User: The target is the sulfur carrier protein TusA from Histophilus somni.

Target sequence: MTDIIVTQTLNTIGLRCPEPIMLLRKKIRHMQEGETLLILADDPATTRDIPSFCQFMDHNLLKSDLENTPFKYWIKKGK

Starting antibody Fv, numbered sequentially along each chain: VH: EVQLVQSGAEVKKPGESLKISCKGSGYSFAANWIAWVRQMPGKGLEWMGMIFPSTSSTRYSPSFQGQVTISADKSITTAYLQWSSLKASDTAMYYCARDHPLSLIPLDYWGQGTLVTVSS VL: DIVMTQTPLSSPVTLGQPASISCRSSQSLLSSFEMQMLSWLQQRPGQPPRLLIYKASDRFSGVPDRFSGSGAGTDFTLKISRVEAEDVGVYYCMQDLQDPPTFGGGTKVEIK

This is the structural model for those sequences.
């Protein structure tokens, strides 16, 4: 397991449900399959919403760092 | 192995304060929700609230808002449930349970319970 | 709050026979991500609750395959295909679609 190459970054720090998920949907829609997004968040709702979004949309949640804020999620776009 | 170990049984009088603990091990304590659940004698389960230790973000059931305080100390991987003034109606078994957000599995591991008895 | 109603309140069963427990919610438990936010817990006498099933039908690690969950929307069922002595206890359904999470009143499974 080596460094994850990040293609795109999305900053949602300071935003609250539903805004982080709305922005994530918009951003990832314009990405290519296989690209990796790093999303930053500090809303605790994202700890459930982002894994749920990834499972529903068949995106791959490669890694998460929730030990401290900001939360970091590495998402590889699927379909 | 994931474990949640709670503090021992308590016998208290009305009006006394109390703080009980739940120590997590075998996983990233700071990155998982810890919930508290009450079971009154002979009754079912009631969700009281939860905390995300990395942020100290806390949510309470409306029934328990203002009645208890939930806190955590991530440096010793311990969550707490606290009363400032106990009532006889607080007599119950109290459980902590882990909510694993990344796997979307709620309340997957439970502590052994802490029996709190409040009587004159 | 979402009200969870379990039936029956008590289910006496003969060893080796099936048991079926129903849970009905006051509103749909389907999330915006199309997951059924319904779990089943087992509480054996003198023990803490233990997770059996999540997302209506997914069996938690270490749970025997004689336990199965089904259902969607507002109607859910837990089945034990062949009840064993160790299955005695109280079974609870729980929703975590909306805060606060709420539990059903419980169903006691006992050997007759």
């Amino acid at each position: 397991m080596t460094d994850i190459i990040v293609t795109q970054t999305l900053n949602t720090i300071g935003l609250r449900c539903p805004e982080p998920i709305m922005l994530l949907r918009k951003k990832i829609r314009h990405m290519q399959e296989g690209e990796t997004l790093l999303i930053l968040a500090d809303d605790p709702a994202t700890t459930r919403d982002i894994p749920s979004f990834c499972q529903f949309m068949d995106h791959n949640l490669l890694k998460s760092d929730l030990e401290n804020t900001p939360f970091k999620y590495w998402i590889k776009k699927g379909k | 192995e994931v474990q949640l170990v709670q503090s021992g049984a308590e016998v208290k009088k009305p009006g006394e304060s109390l703080k009980i603990s739940c120590k997590g091990s075998g996983y990233s304590f700071a990155a998982n929700w810890i919930a508290w659940v009450r079971q009154m004698p002979g009754k079912g389960l009631e969700w009281m609230g939860m905390i995300f230790p990395s942020t100290s973000s806390t949510r309470y059931s409306p029934s328990f808002q203002g009645q208890v305080t939930i806190s955590a100390d991530k440096s010793i991987t311990t969550a707490y449930l606290q009363w400032s003034s106990l009532k006889a109606s607080d007599t119950a078994m109290y459980y902590c349970a882990r909510d694993h957000p990344l796997s979307l599995i709620p309340l997957d591991y439970w502590g052994q319970g802490t029996l709190v008895t409040v009587s004159s | 709050d979402i009200v969870m109603t379990q039936t029956p309140l008590s289910s006496p069963v003969t060893l080796g026979q099936p048991a079926s427990i129903s849970c009905r919610s006051s509103q749909s438990l389907l999330s915006s991500f199309e997951m059924q936010m319904l779990s089943w817990l087992q509480q054996r006498p003198g023990q803490p609750p233990r997770l059996l099933i999540y997302k209506a039908s997914d069996r938690f690690s270490g749970v025997p395959d004689r336990f199965s969950g089904s259902g969607a929307g507002t109607d859910f069922t837990l089945k034990i295909s062949r009840v064993e002595a160790e299955d005695v206890g109280v079974y609870y359904c729980m929703q975590d679609l909306q805060d606060p999470p709420t539990f059903g009143g419980g169903t006691k499974v006992e050997i007759k």

Model: Every structure and binding outcome here is a prediction from a modelled interface, not a measurement.

User: Is heavy A31V + heavy P101R + light M37Q expected to increase affinity for TusA?

Model: Yes, a large increase is expected, and this becomes the parent sequence. Heavy V31 keeps alanine's contact with target L66 and also reaches E67. Heavy R101 extends proline's packing from target T47 to R48, despite the like charges. Light 37 only grazes target R48 either way, but light D96 gains a salt bridge to it, which may offset the repulsion. No swap can be credited alone.

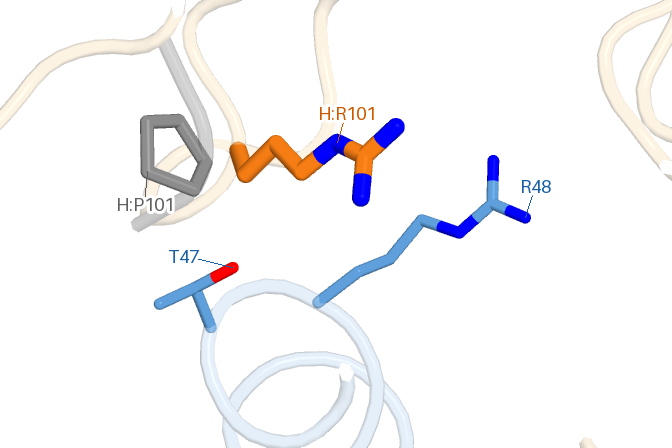
Heavy P101R beside target T47 and R48, with the old side chain gray, the new one orange and target residues blue. Throughout, dashed lines are the polar contacts of just the one model drawn; a bond that most other predictions lack is treated as absent in the text.

User: What does heavy A30K + heavy R101Y + heavy L102Y do to affinity?

Model: It sharply reduces predicted affinity. Heavy K30 gains a salt bridge to target E67, but heavy Y101 leaves target T47 and R48 for L66, and heavy Y102 shifts from target L66 to S64. Light D96 also loses its backbone hydrogen bond to target R48. Two bulky rings may fit poorly in this CDR-H3.

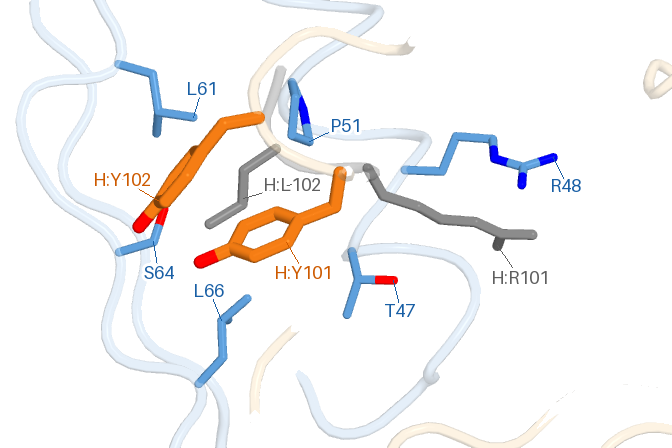
Heavy R101Y + heavy L102Y near target T47, R48, S64 and L66.

User: Summarise the binding consequence of heavy L102T + light L97V.

Model: Reduced binding is predicted. The shorter heavy T102 gives up leucine's packing against target L66 and only brushes T47 and P51. Light 97 stays at the fringe of target R48. The contacts do not settle which swap is responsible.

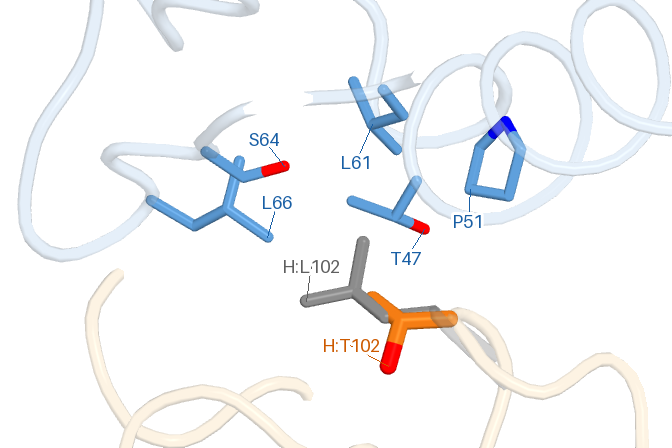
Heavy L102T near target T47, P51 and L66.

User: Could heavy S54H + heavy S57I + heavy L102Y boost binding?

Model: No, predicted binding falls steeply. In the parent sequence, heavy S54 hydrogen-bonds to the target L66 backbone, heavy S57 rests on target P44, and heavy L102 meets target L66. All three replacements are larger, so crowding is plausible, but the complex is too uncertain to assign new contacts.

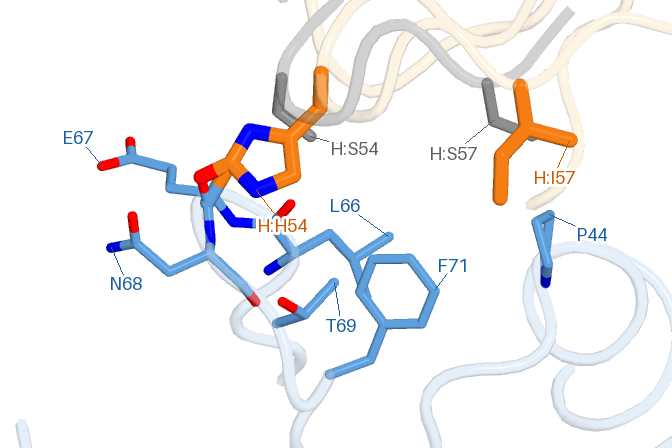
Heavy S54H + heavy S57I with target P44, L66 and E67.

User: Is heavy T55Q + heavy R101V + light M35Q expected to increase affinity?

Model: No, a large decrease is expected. The swaps replace heavy T55 against target F71, heavy R101 against target T47 and R48, and light M35 against target S52 and Q55. Polar glutamines may suit those packing roles less well, though no reliable binding arrangement emerges to show it.

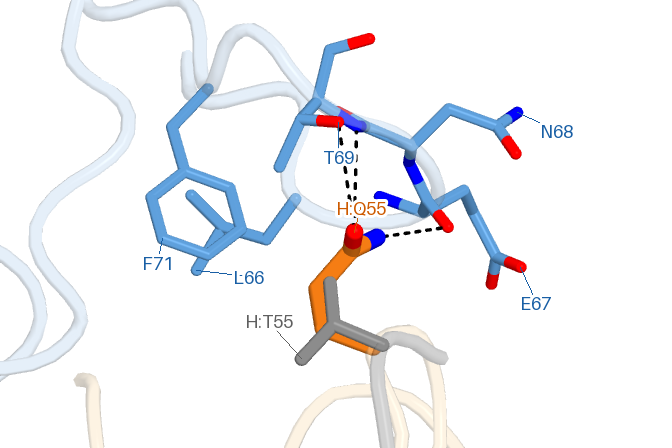
Heavy T55Q with target N68, T69 and F71.

User: What does heavy T55I + heavy S57D + light S32M do to affinity?

Model: It raises predicted affinity slightly, and all three swaps join the parent sequence. Heavy I55 keeps threonine's contact with F71 on a target strand and adds the neighbouring loop residues N68 and T69. Heavy D57 still rests on target P44, light M32 only skims the target, and light L97 gains a backbone hydrogen bond to target R48. Isoleucine's broader nonpolar surface may contribute.

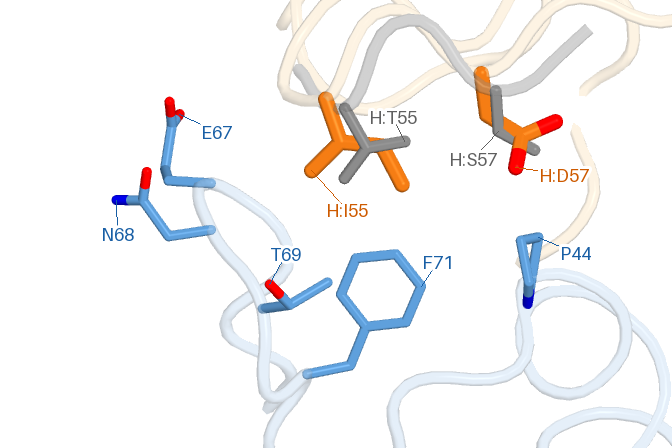
Heavy T55I + heavy S57D near target P44, N68, T69 and F71.

User: Summarise the binding consequence of heavy S54H + heavy D57V + heavy L102M.

Model: Much weaker binding is predicted. At heavy 54, the hydrogen bond moves from the target L66 backbone to that of E67. Heavy V57 stays on target P44, and heavy M102 adds target T47 and P51 to its L66 contact. However, heavy F52 loses target T47 and heavy L104 loses target Q55, suggesting that the new side chains displace their neighbours.

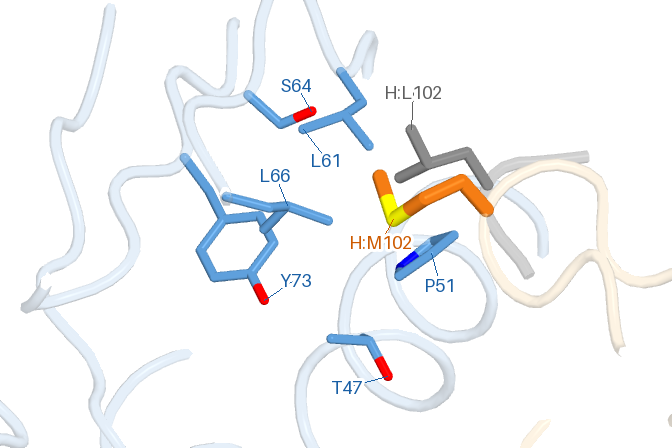
Heavy L102M near target T47, P51 and L66.

User: Could heavy V31G + light Q37M + light L97V boost binding?

Model: No, predicted binding stays about level, so the parent sequence stands. Without a side chain, heavy G31 largely lets go of target L66 and E67. Light M37 now packs against target R48, while light 97 loses its backbone hydrogen bond there. New hydrogen bonds from heavy S28 and S54 to the target's E67–N68 loop may compensate for the losses.

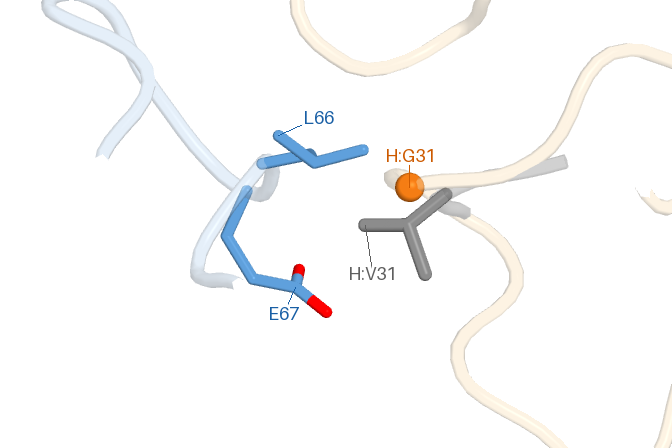
Heavy V31G beside target L66 and E67.

User: Is heavy L102T + heavy S103A expected to increase affinity?

Model: Yes, an increase is expected, and this becomes the parent sequence. The contacts do not explain it: heavy T102 loosens the packing against target L66, heavy 103 has no lasting contact before or after, and heavy R101 loses target T47. Heavy L102T also appeared in an unfavourable trial, so its companion swap or the surrounding sequence probably matters.

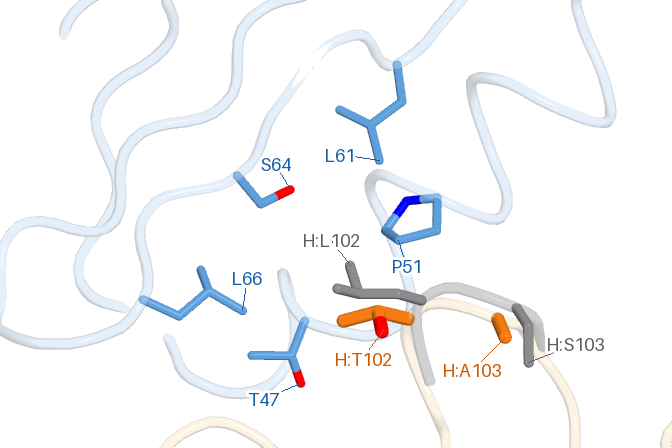
Heavy L102T + heavy S103A with target T47, P51 and L66.

User: What does heavy L104G + light S31N + light D96N do to affinity?

Model: It reduces predicted affinity. Heavy G104 loses leucine's packing across P51, S52 and Q55 on the target helix. Neutral light N96 keeps the backbone hydrogen bond to target R48 but cannot form the salt bridge. Light 31 stays out of steady contact, while light M35 and K55 both release target Q55. Lost packing and lost charge pairing could each contribute.

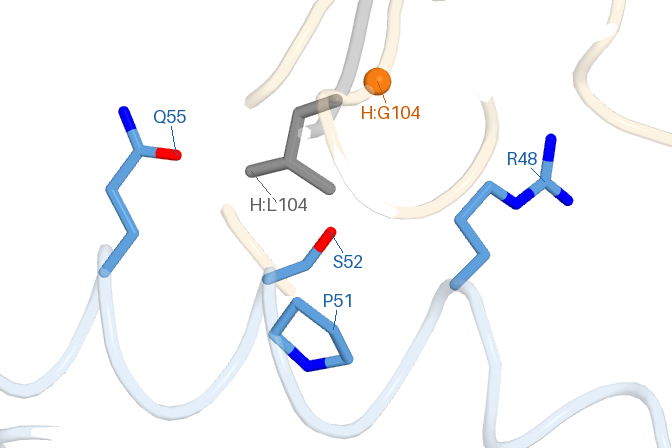
Heavy L104G with target R48, P51, S52 and Q55.

User: Summarise the binding consequence of heavy V31I + light F33E + light K55S.

Model: Greatly reduced binding is predicted. Light F33 lies across target I21, D49, S52, F53 and F56. Glutamate loses target I21 and F56 and brings a negative charge close to D49, probably a poor match for this partly hydrophobic patch. Light S55 lacks lysine's hydrogen bond to target Q55, whereas heavy I31 keeps valine's contacts.

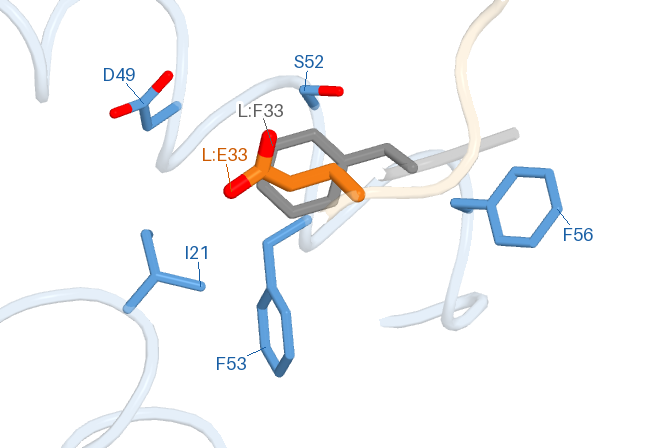
Light F33E with target I21, D49, S52, F53 and F56.

User: Could heavy I55Y + heavy D57V boost binding?

Model: No, modelled binding drops sharply. Heavy Y55 gains hydrogen bonds to target T69 but loses isoleucine's contact with F71, and heavy V57 slips almost clear of target P44. The added hydrogen bonds apparently do not make up for the lost packing.

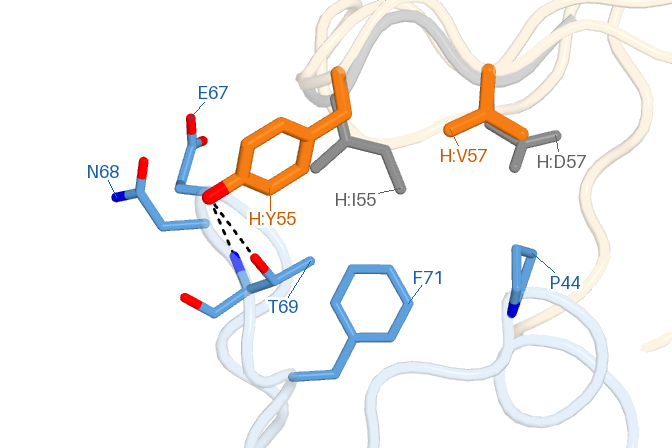
Heavy I55Y + heavy D57V with target P44, T69 and F71.

User: Is heavy S54R + heavy L104Q expected to increase affinity?

Model: No, a large decrease is expected. Like histidine earlier, heavy R54 bonds to the target backbone at E67 instead of L66. Polar heavy Q104 only brushes the helix that leucine packs against. Heavy W33 also loses its hydrogen bond to target T47, and heavy F52 loses target L66, so the disturbance seems to spread.

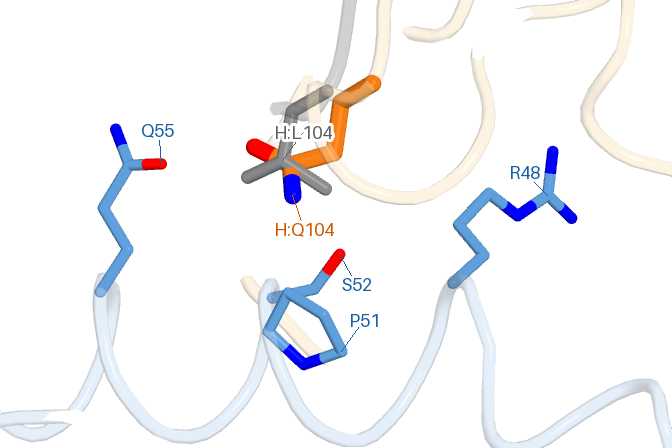
Heavy L104Q with target R48, P51, S52 and Q55.

User: What does heavy S54F + light F33H do to affinity?

Model: It greatly lowers predicted affinity. Heavy F54 puts a bulky ring in place of the serine by the target L66 backbone, and light H33 offers a smaller, more polar ring where phenylalanine meets target F53 and F56. Either could hurt, but the binder cannot be placed reliably enough to tell.

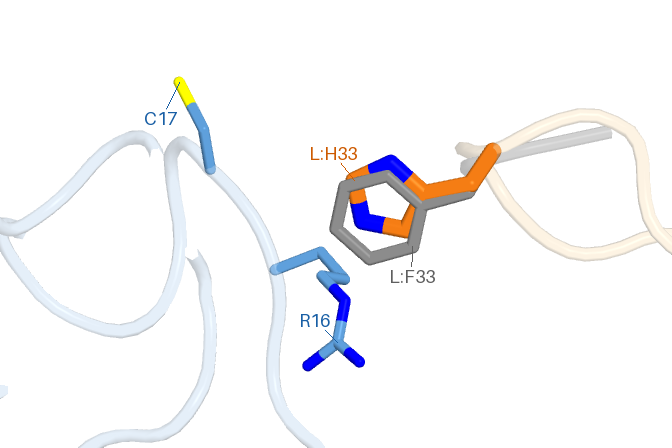
Light F33H with target R16 and C17, the old binder overlaid on the new pose.

User: Which design comes out best overall?

Model: The parent sequence from the ninth trial, with a confidently modelled interface and far better predicted binding than the start. It carries A31V + T55I + S57D + P101R + L102T + S103A on the heavy chain and S32M + M37Q on the light.

Final sequence: VH: EVQLVQSGAEVKKPGESLKISCKGSGYSFAVNWIAWVRQMPGKGLEWMGMIFPSISDTRYSPSFQGQVTISADKSITTAYLQWSSLKASDTAMYYCARDHRTALIPLDYWGQGTLVTVSS VL: DIVMTQTPLSSPVTLGQPASISCRSSQSLLSMFEMQQLSWLQQRPGQPPRLLIYKASDRFSGVPDRFSGSGAGTDFTLKISRVEAEDVGVYYCMQDLQDPPTFGGGTKVEIK

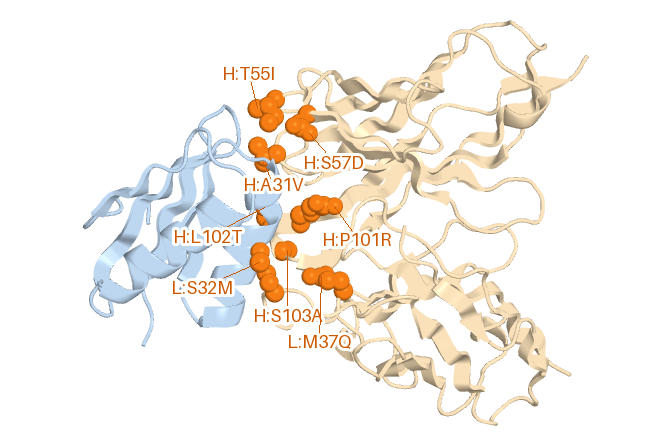
The final complex, with the target pale blue, the binder pale orange and side chains that differ from the start as orange spheres.

User: What does this target want from a binder?

Model: Along target L66 to F71, the predictions favour nonpolar packing from heavy V31, F52 and I55, with a small hydrogen-bonding serine at heavy 54. Heavy W33 and D57 cover target P44, and the tryptophan also bonds to T47. Target R48 takes packing from heavy R101 and an acidic partner at light 96. Along target P51 to F56, the favoured set is hydrophobic heavy L104 and light M35, aromatic light F33, and light K55 donating a hydrogen bond to target Q55.

Because the swaps come in groups, individual preferences remain inferences. The predictions favour avoiding bulk at heavy 54, valine or isoleucine at heavy 57, tyrosine at heavy 55, 101 or 102, glycine or glutamine at heavy 104, polar or charged replacements for light F33, and loss of the charge at light 96.